Side-chain edits in a minibinder against TusB

The target was the sulfurtransferase complex subunit TusB from Poribacteria bacterium.

Target sequence: MKVLHIVRRPDDAYAMEMIAAQDSSHDLRVAFIQDGVFRPTAPTATRYVVEEDCVARGVEAAAESVTHEQLVDLIFDSDRVISW

Starting binder sequence: RRIRNLRVVVQFAPDDDDDDEPITAEDLLEAAREIVKIKDLDLDSLSDPSDAVRLRVPRFVARVFRRGDWLVFILRLRRRPHDLLAIVIGEID

This is the structural model for those sequences.
Amino acid sequence: MKVLHIVRRPDDAYAMEMIAAQDSSHDLRVAFIQDGVFRPTAPTATRYVVEEDCVARGVEAAAESVTHEQLVDLIFDSDRVISW
Amino acid sequence: RRIRNLRVVVQFAPDDDDDDEPITAEDLLEAAREIVKIKDLDLDSLSDPSDAVRLRVPRFVARVFRRGDWLVFILRLRRRPHDLLAIVIGEID
């Protein structure tokens, strides 16, 4: 099962605990948006940052960079989408 | 008539500096319906995301593009144009 988590806050410890608990039976992906691009860290998940949010904040992408359109592609490719 | 089953896929709350009026899913769907009414919107010319049309409607700025059988609306508040507010989709007939 492909699960996409969308995280908009830096240091969202609750979201990270839930993502870590979902572990290896799923294909876990995390897209960091808005202020989440400042701290794009997640256990065991494939990580993405939204390019537009990085540019707006003057931050270099610390994970694979995606546009809003590519984020739409991730959403359509996922079986479940959870936003925090 | 060409776009059916509009729905909000994702919505993000604005940070604490809201306008005193919450943004509902119906507000987002109404914005998408107004965009669909634009007579010159050529659905076949929107097949490449790099060619997305930028549109202004009440309260929102939108980028609109086609993805397969779907029309995709990336919506932002006019006052926060750098932060994604919502993604709305509709089926192309």
């Amino acid at each position: 099962m492909k699960v996409l988590h969308i995280v908009r806050r830096p240091d969202d410890a609750y979201a990270m605990e839930m993502i870590a608990a979902q572990d290896s039976s799923h294909d876990l992906r995390v897209a960091f948006i808005q202020d989440g691009v400042f701290r794009p860290t997640a256990p065991t998940a494939t990580r993405y940052v939204v390019e537009e949010d990085c540019v707006a904040r003057g931050v270099e992408a610390a994970a694979e960079s995606v546009t809003h359109e590519q984020l739409v592609d991730l959403i359509f490719d996922s079986d479940r989408v959870i936003s925090w | 008539r060409r776009i059916r089953n509009l729905r909000v896929v994702v919505q993000f709350a604005p940070d604490d500096d809201d306008d005193d009026e919450p943004i509902t899913a119906e507000d987002l769907l109404e914005a998408a319906r107004e965009i669909v009414k634009i007579k010159d919107l050529d659905l076949d010319s929107l097949s490449d995301p790099s060619d997305a049309v930028r549109l202004r409607v009440p309260r929102f700025v939108a980028r609109v593009f086609r993805r397969g059988d779907w029309l995709v609306f990336i919506l932002r508040l006019r006052r926060r144009p750098h932060d994604l507010l919502a993604i709305v989709i509709g089926e192309i007939d």

All structures and binding effects described here were computed, and experiments might show something different.

Trial 1. Arg67→Ser edited a binder strand residue that formed a salt bridge with the target's Asp73 and lay against its Phe76. Predicted affinity was far lower, and the starting sequence remained the working design. The edited binder could not be placed on the target with confidence. Serine has neither the charge to pair with a carboxylate nor the length to cover a ring, so probably both services were lost.

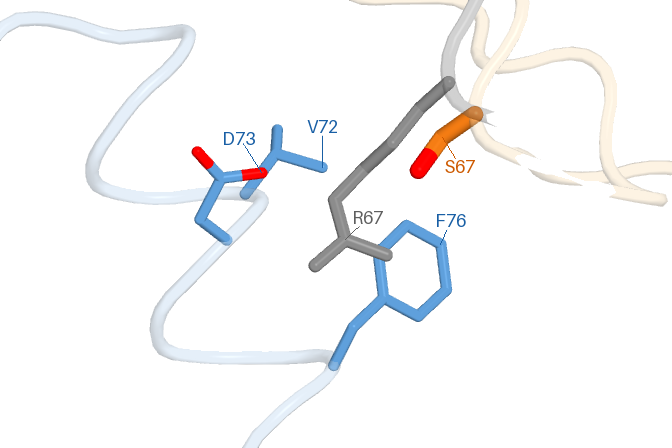
Arg67→Ser near target Val72, Asp73 and Phe76, with the old side chain gray, the new one orange and target residues blue. Dashes in these pictures mark polar contacts in a single prediction; a bond that most other predictions lack is treated as absent in the text.

Trial 2. Val9→Phe enlarged a residue in the binder's first strand that only grazed the target's Ile75. The prediction was essentially unchanged, and valine stayed. The ring rested against target Ile75 and Phe76, a chemically reasonable match, but added nonpolar contact here apparently contributed little.

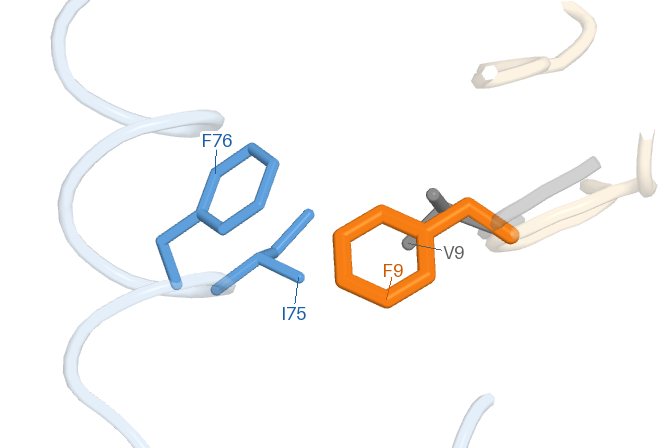
Val9→Phe with target Ile75 and Phe76.

Trial 3. Phe65→Met replaced a binder strand residue whose ring lay across Glu69 and Val72 on a target helix. The modelled interface deteriorated sharply, and the edit was dropped. No reliable binding arrangement emerged. Methionine is also hydrophobic, but its flexible chain may have been a poor substitute for a rigid group.

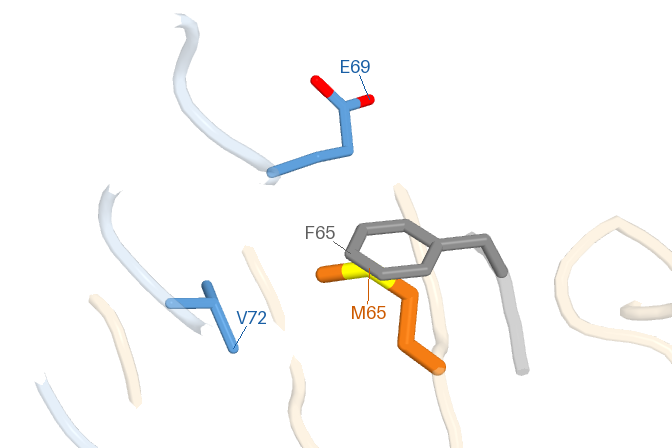
Phe65→Met with target Glu69 and Val72.

Trial 4. Asp83→Gln neutralized a binder loop residue that made a salt bridge with the target's Arg57 while sitting near the like charge of its Asp53. The variant was predicted to bind worse and was set aside. Its position on the target was uncertain. Since an amide removes attraction and repulsion together, the result suggested that pairing with Arg57 outweighed the cost of approaching Asp53.

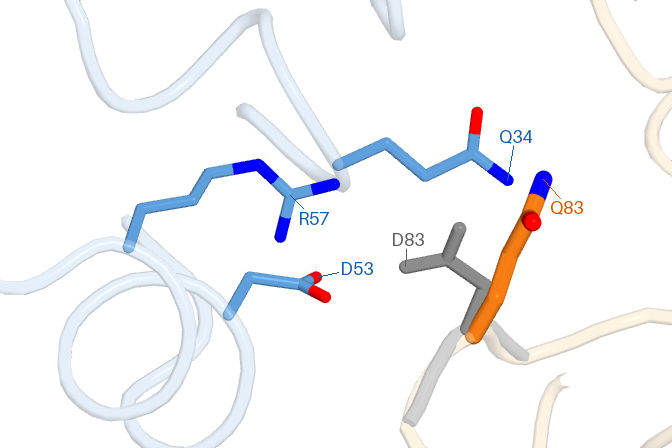
Asp83→Gln with target Gln34, Asp53 and Arg57.

Trial 5. Val72→Met lengthened a binder strand residue that touched the target's identically numbered Val72. It came out behind in the prediction, so valine was retained. The modelled placement was too doubtful for contacts to be read. Possibly the close meeting of strand and helix left little room for a longer side chain.

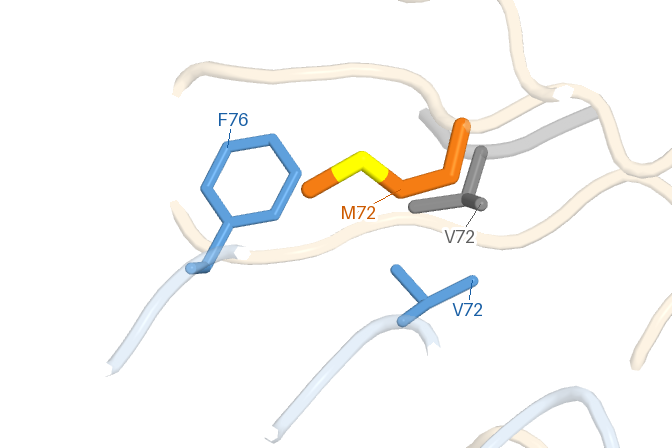
Binder Val72→Met with target Val72 and Phe76.

Trial 6. Arg76→Phe exchanged a binder strand residue that was hydrogen-bonded to the target's His68. Predicted affinity was higher, and this variant became the working design. The new ring lay against His68. Elsewhere, binder His82 gained a hydrogen bond to target Glu52 and binder Leu84 reached target Ile33, while binder Arg63 lost its salt bridge to target Glu69. Ring against ring may have suited the histidine better than a bond from a mobile, charged chain, although the surrounding shifts could also have contributed.

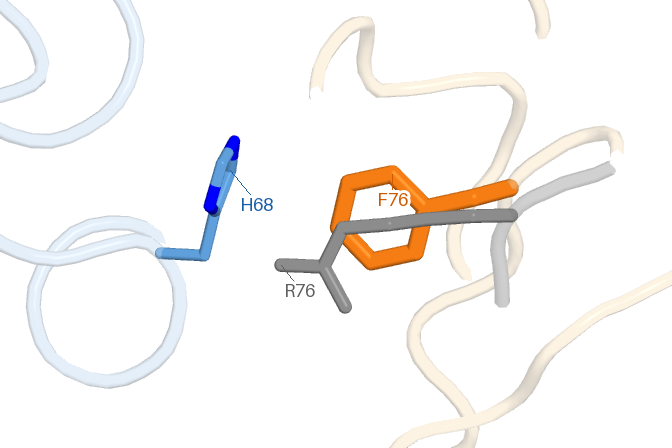
Arg76→Phe with target His68.

Trial 7. Ala13→Pro altered a binder loop residue whose backbone was hydrogen-bonded to the target's Arg8. The modelled interface improved, and proline was carried forward. The backbone bond persisted and binder Leu84 slipped away from target Ile33, so contacts did not explain the gain. Proline restricts backbone rotation and may have held the loop in a shape ready to bind.

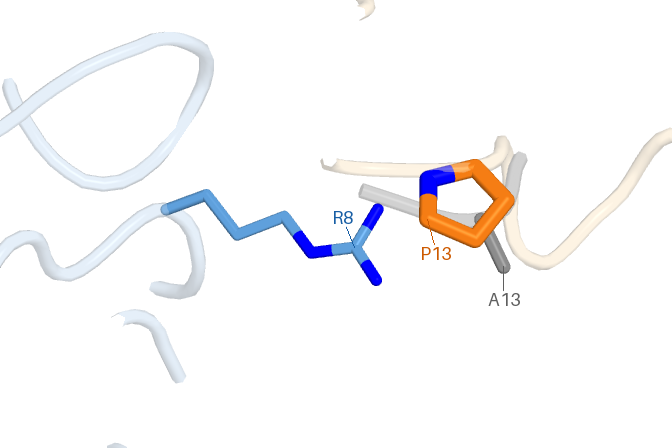
Ala13→Pro with target Arg8.

Trial 8. Phe65→Val shortened the binder strand residue covering target Glu69 and Val72. Predicted binding stayed about level, and phenylalanine was kept. Valine only brushed Glu69, and contacts from binder Pro49 to target Glu69 and binder Ile87 to target Val72 disappeared. The ring was thus dispensable in this design. Valine's preference for strands might explain why it fared better than methionine, but the working design had also changed between those trials.

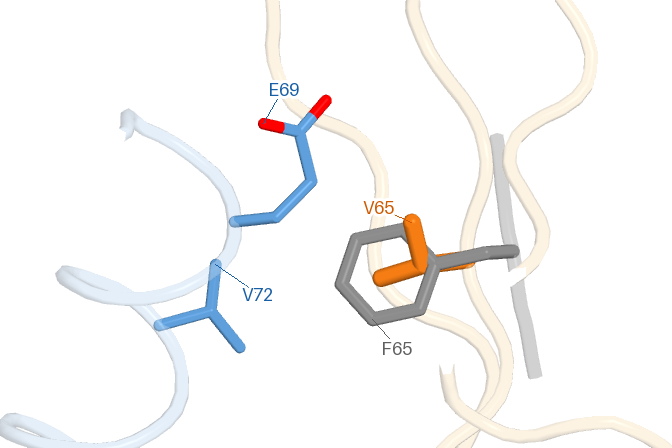
Phe65→Val with target Glu69 and Val72.

Trial 9. His82→Asn changed the binder loop residue that was hydrogen-bonded to target Glu52. The edit made no clear difference to the prediction and was not adopted. Asparagine rested against target Ala56 without that bond, and binder Leu84 regained target Ile33. Either the bond was worth little or the altered packing compensated for it.

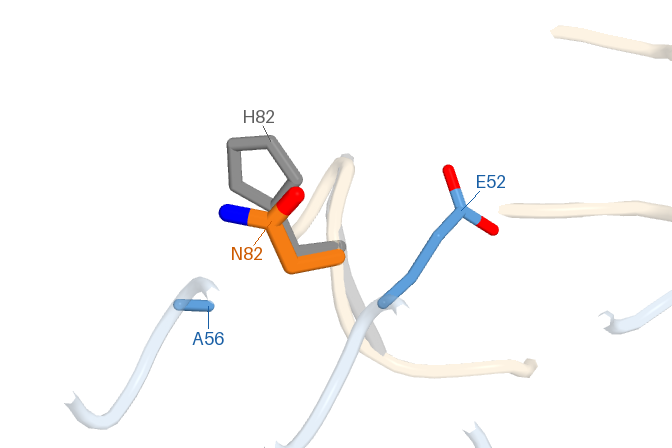
His82→Asn with target Glu52 and Ala56.

Trial 10. Pro49→Tyr put an aromatic side chain in a binder loop, where proline touched target Glu69. The variant was predicted to bind about as well, leaving the working design as it was. Tyrosine reached both Glu69 and Asp73 of the target, but these charged groups probably offered little reward for being covered by a ring.

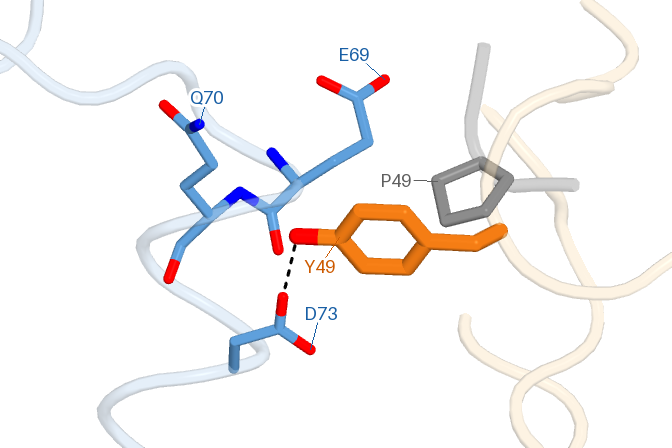
Pro49→Tyr with target Glu69, Gln70 and Asp73.

Trial 11. Arg63→Lys kept the positive charge of a binder strand residue that by then formed a salt bridge with target Glu52. Predicted affinity hardly moved, and arginine stayed. Lysine paired with both Glu52 and Glu69 of the target, while binder His82 lost its bond to Glu52 and binder Leu84 left target His68. The gains and losses may have cancelled.

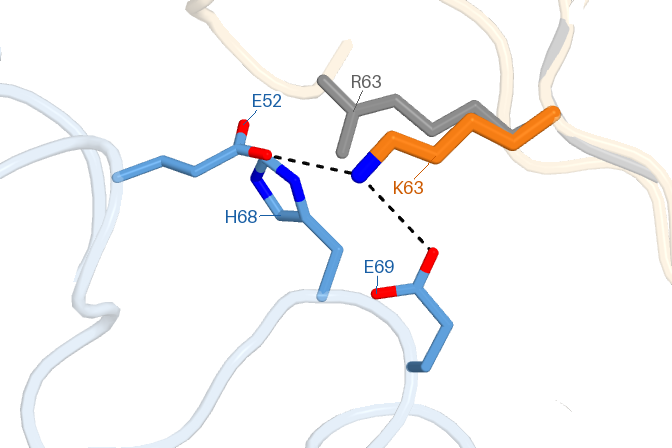
Arg63→Lys with target Glu52, His68 and Glu69.

Trial 12. Pro49→Ala trimmed the binder loop residue lying against target Glu69. It came out level in the prediction and was not taken up. Alanine had no lasting contact with the target, and binder Trp70 lost touch with target Phe76. Together with the tyrosine trial, this suggested that position 49 carried little of the interface.

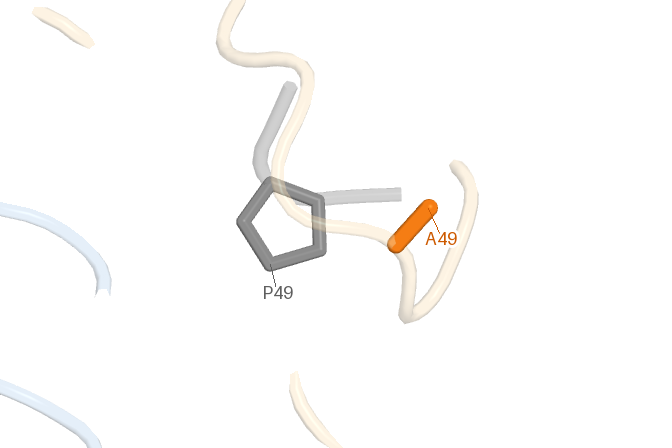
Pro49→Ala, with the old binder superimposed on the new pose and no target residue near enough to draw.

Trial 13. Ala52→Ile enlarged a binder loop residue that had no persistent contact with the target. The edit was predicted to stabilize the complex and joined the working design. Isoleucine settled against target Glu69, while binder Pro49 lost its contact there. Glutamate has a short hydrocarbon stretch beneath its charge, and the branched side chain may have fitted it more snugly than proline had.

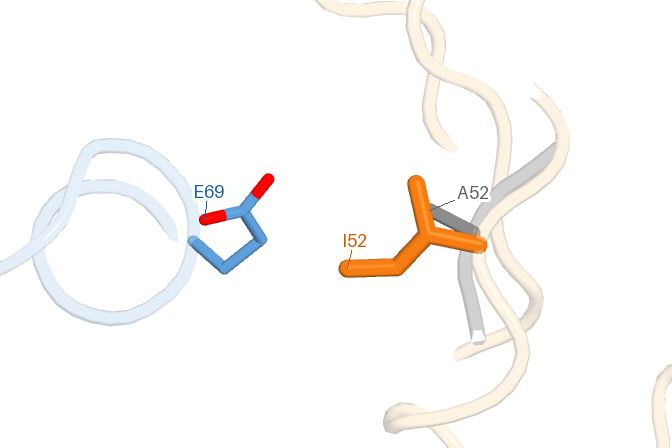
Ala52→Ile with target Glu69.

Trial 14. Val53→Ala shortened a binder strand residue that made no regular contact with the target. Predicted binding was much the same, and valine remained. Alanine also stayed clear of the target, consistent with a position outside the binding surface.

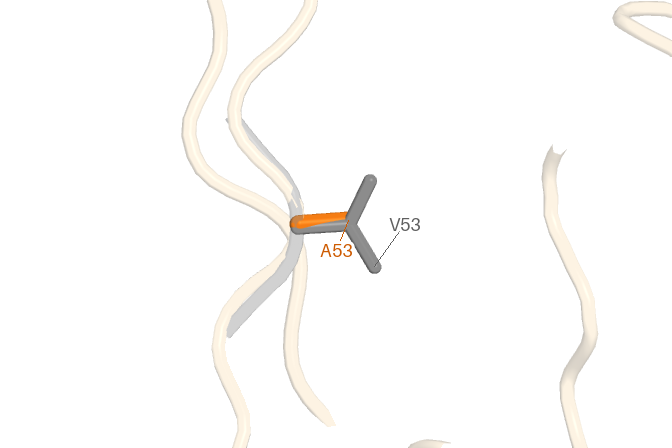
Val53→Ala, with no target residue near enough to draw.

Trial 15. Val72→Thr placed a hydroxyl on the binder strand residue facing target Val72. It was predicted to destabilize the complex and was discarded. Threonine still touched that valine, but binder Arg67 and Trp70 both lost target Phe76, and binder Phe12 lost a backbone hydrogen bond to target Arg8. Threonine is close to valine in shape, so polarity was the likely problem. With methionine also disfavored, the site appeared to need both compactness and hydrophobicity.

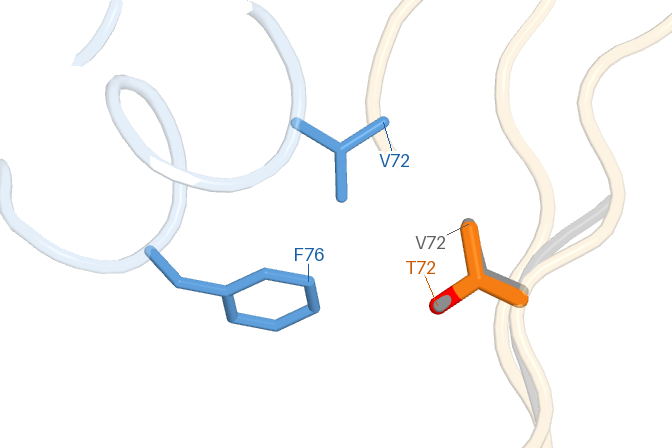
Binder Val72→Thr with target Val72 and Phe76.

Trial 16. Leu84→Arg introduced a charge at a binder loop residue that lay against target His68 and made a backbone hydrogen bond to target Gln34. The variant came out far behind in the prediction, and leucine was kept. Arginine merely skimmed Gln34, and binder Phe12 lost its packing against target Ile6, Arg8 and Ile33. New backbone bonds, from binder Gln11 to target Arg8 and binder His82 to target Arg57, came with binder Asp83 approaching the like charge of target Asp35. The long, charged chain probably could not occupy leucine's place and disturbed the wider fit.

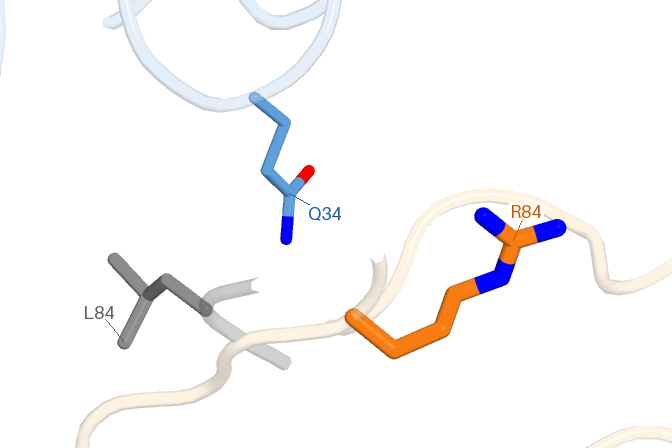
Leu84→Arg with target Gln34, the old binder superimposed on the new pose.

Trial 17. Phe12→Leu replaced a binder loop residue nestled among target Ile6, Arg8, Ile33 and Ser83, with its backbone hydrogen-bonded to Arg8. Predicted affinity was lower, so phenylalanine stayed. Leucine kept the other neighbors but lost both interactions with Arg8. Binder Val10 reached target Ile6 and binder Gln11 made a backbone bond to target Ser83, apparently without making up for that loss.

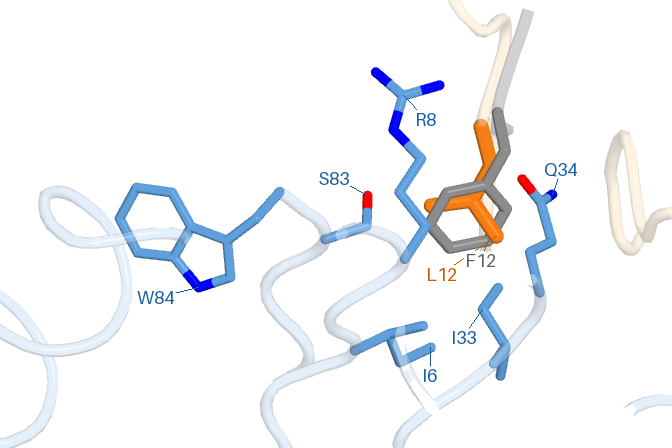
Phe12→Leu among target Ile6, Arg8, Ile33, Gln34, Ser83 and Trp84.

Trial 18. Phe12→Ile tried leucine's isomer at the same binder position, again removing the ring from target Ile6, Arg8, Ile33 and Ser83. The modelled interface held about steady, and the edit was not adopted. Isoleucine touched Arg8 and Ile33, though without the backbone bond, and binder Val10 covered Ile6. Aromaticity therefore seemed optional, and keeping a nonpolar side chain against Arg8 may have distinguished isoleucine from leucine.

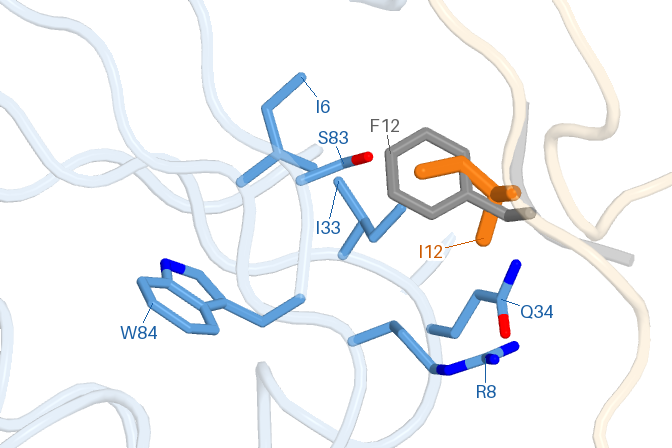
Phe12→Ile among target Ile6, Arg8, Ile33, Gln34, Ser83 and Trp84.

Trial 19. Phe12→Ser put a small polar residue where the binder's ring met target Ile6, Arg8, Ile33 and Ser83. The variant was predicted to bind much worse and was rejected. Serine touched Arg8 and Ile33, with its backbone bonded to target Gln34 instead of Arg8. Binder Val9, Val10 and Ile87 gained nonpolar contacts, but binder Ile74 lost target Glu69 and Val72. Serine shared isoleucine's packing partners, so touching Arg8 was evidently insufficient, and hydrophobic bulk probably mattered as well.

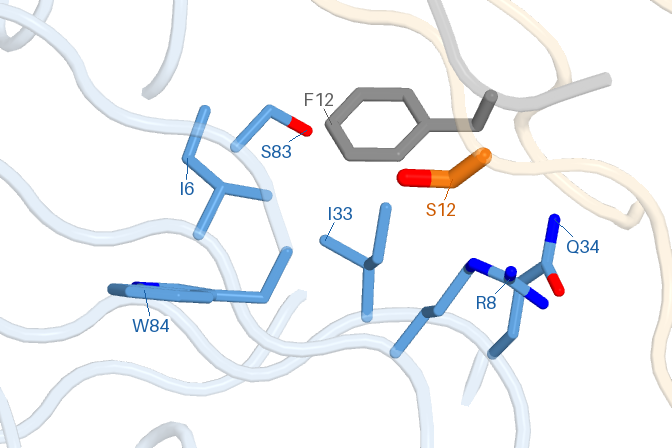
Phe12→Ser among target Ile6, Arg8, Ile33, Gln34, Ser83 and Trp84.

The best design combined Arg76→Phe, Ala13→Pro and Ala52→Ile. It was predicted to bind far better than the starting binder, and its interface was modelled with confidence.

Final binder sequence: RRIRNLRVVVQFPPDDDDDDEPITAEDLLEAAREIVKIKDLDLDSLSDPSDIVRLRVPRFVARVFRRGDWLVFILFLRRRPHDLLAIVIGEID

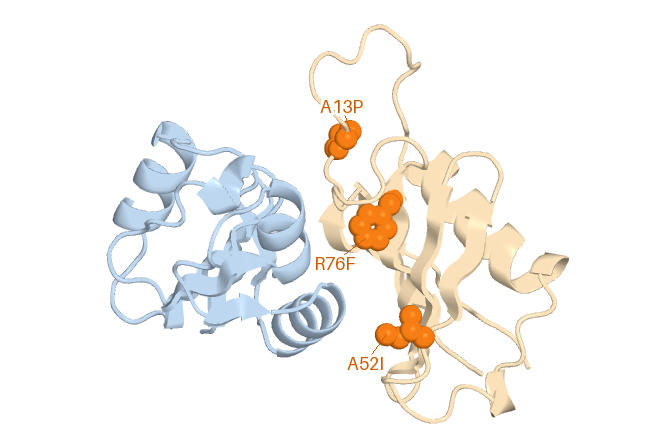
The final complex, with the target pale blue, the binder pale orange and side chains that differ from the start as orange spheres.

Against the TusB helix bearing His68, Glu69, Val72, Asp73 and Phe76, the predictions favored a largely hydrophobic binder face. It had a compact nonpolar residue at binder position 72, phenylalanine at 76, isoleucine at 52, and phenylalanine or valine at 65. Binder Trp70, Ile74, Ile87 and Ile89 completed this face but were not tested. In the loops, the predictions favored phenylalanine or isoleucine at 12 beside target Arg8 and Ile33, proline at 13, and leucine at 84. They also favored keeping the charges of binder Arg67, opposite target Asp73, and binder Asp83, opposite target Arg57.

Binder positions 9, 49, 53, 63 and 82 tolerated the edits tried, and extra contacts alone did not ensure a predicted gain. The changes to avoid, by these predictions, were removing the charge at 67 or 83, placing polar side chains at 12, 72 or 84, and using methionine at 65 or 72 or leucine at 12.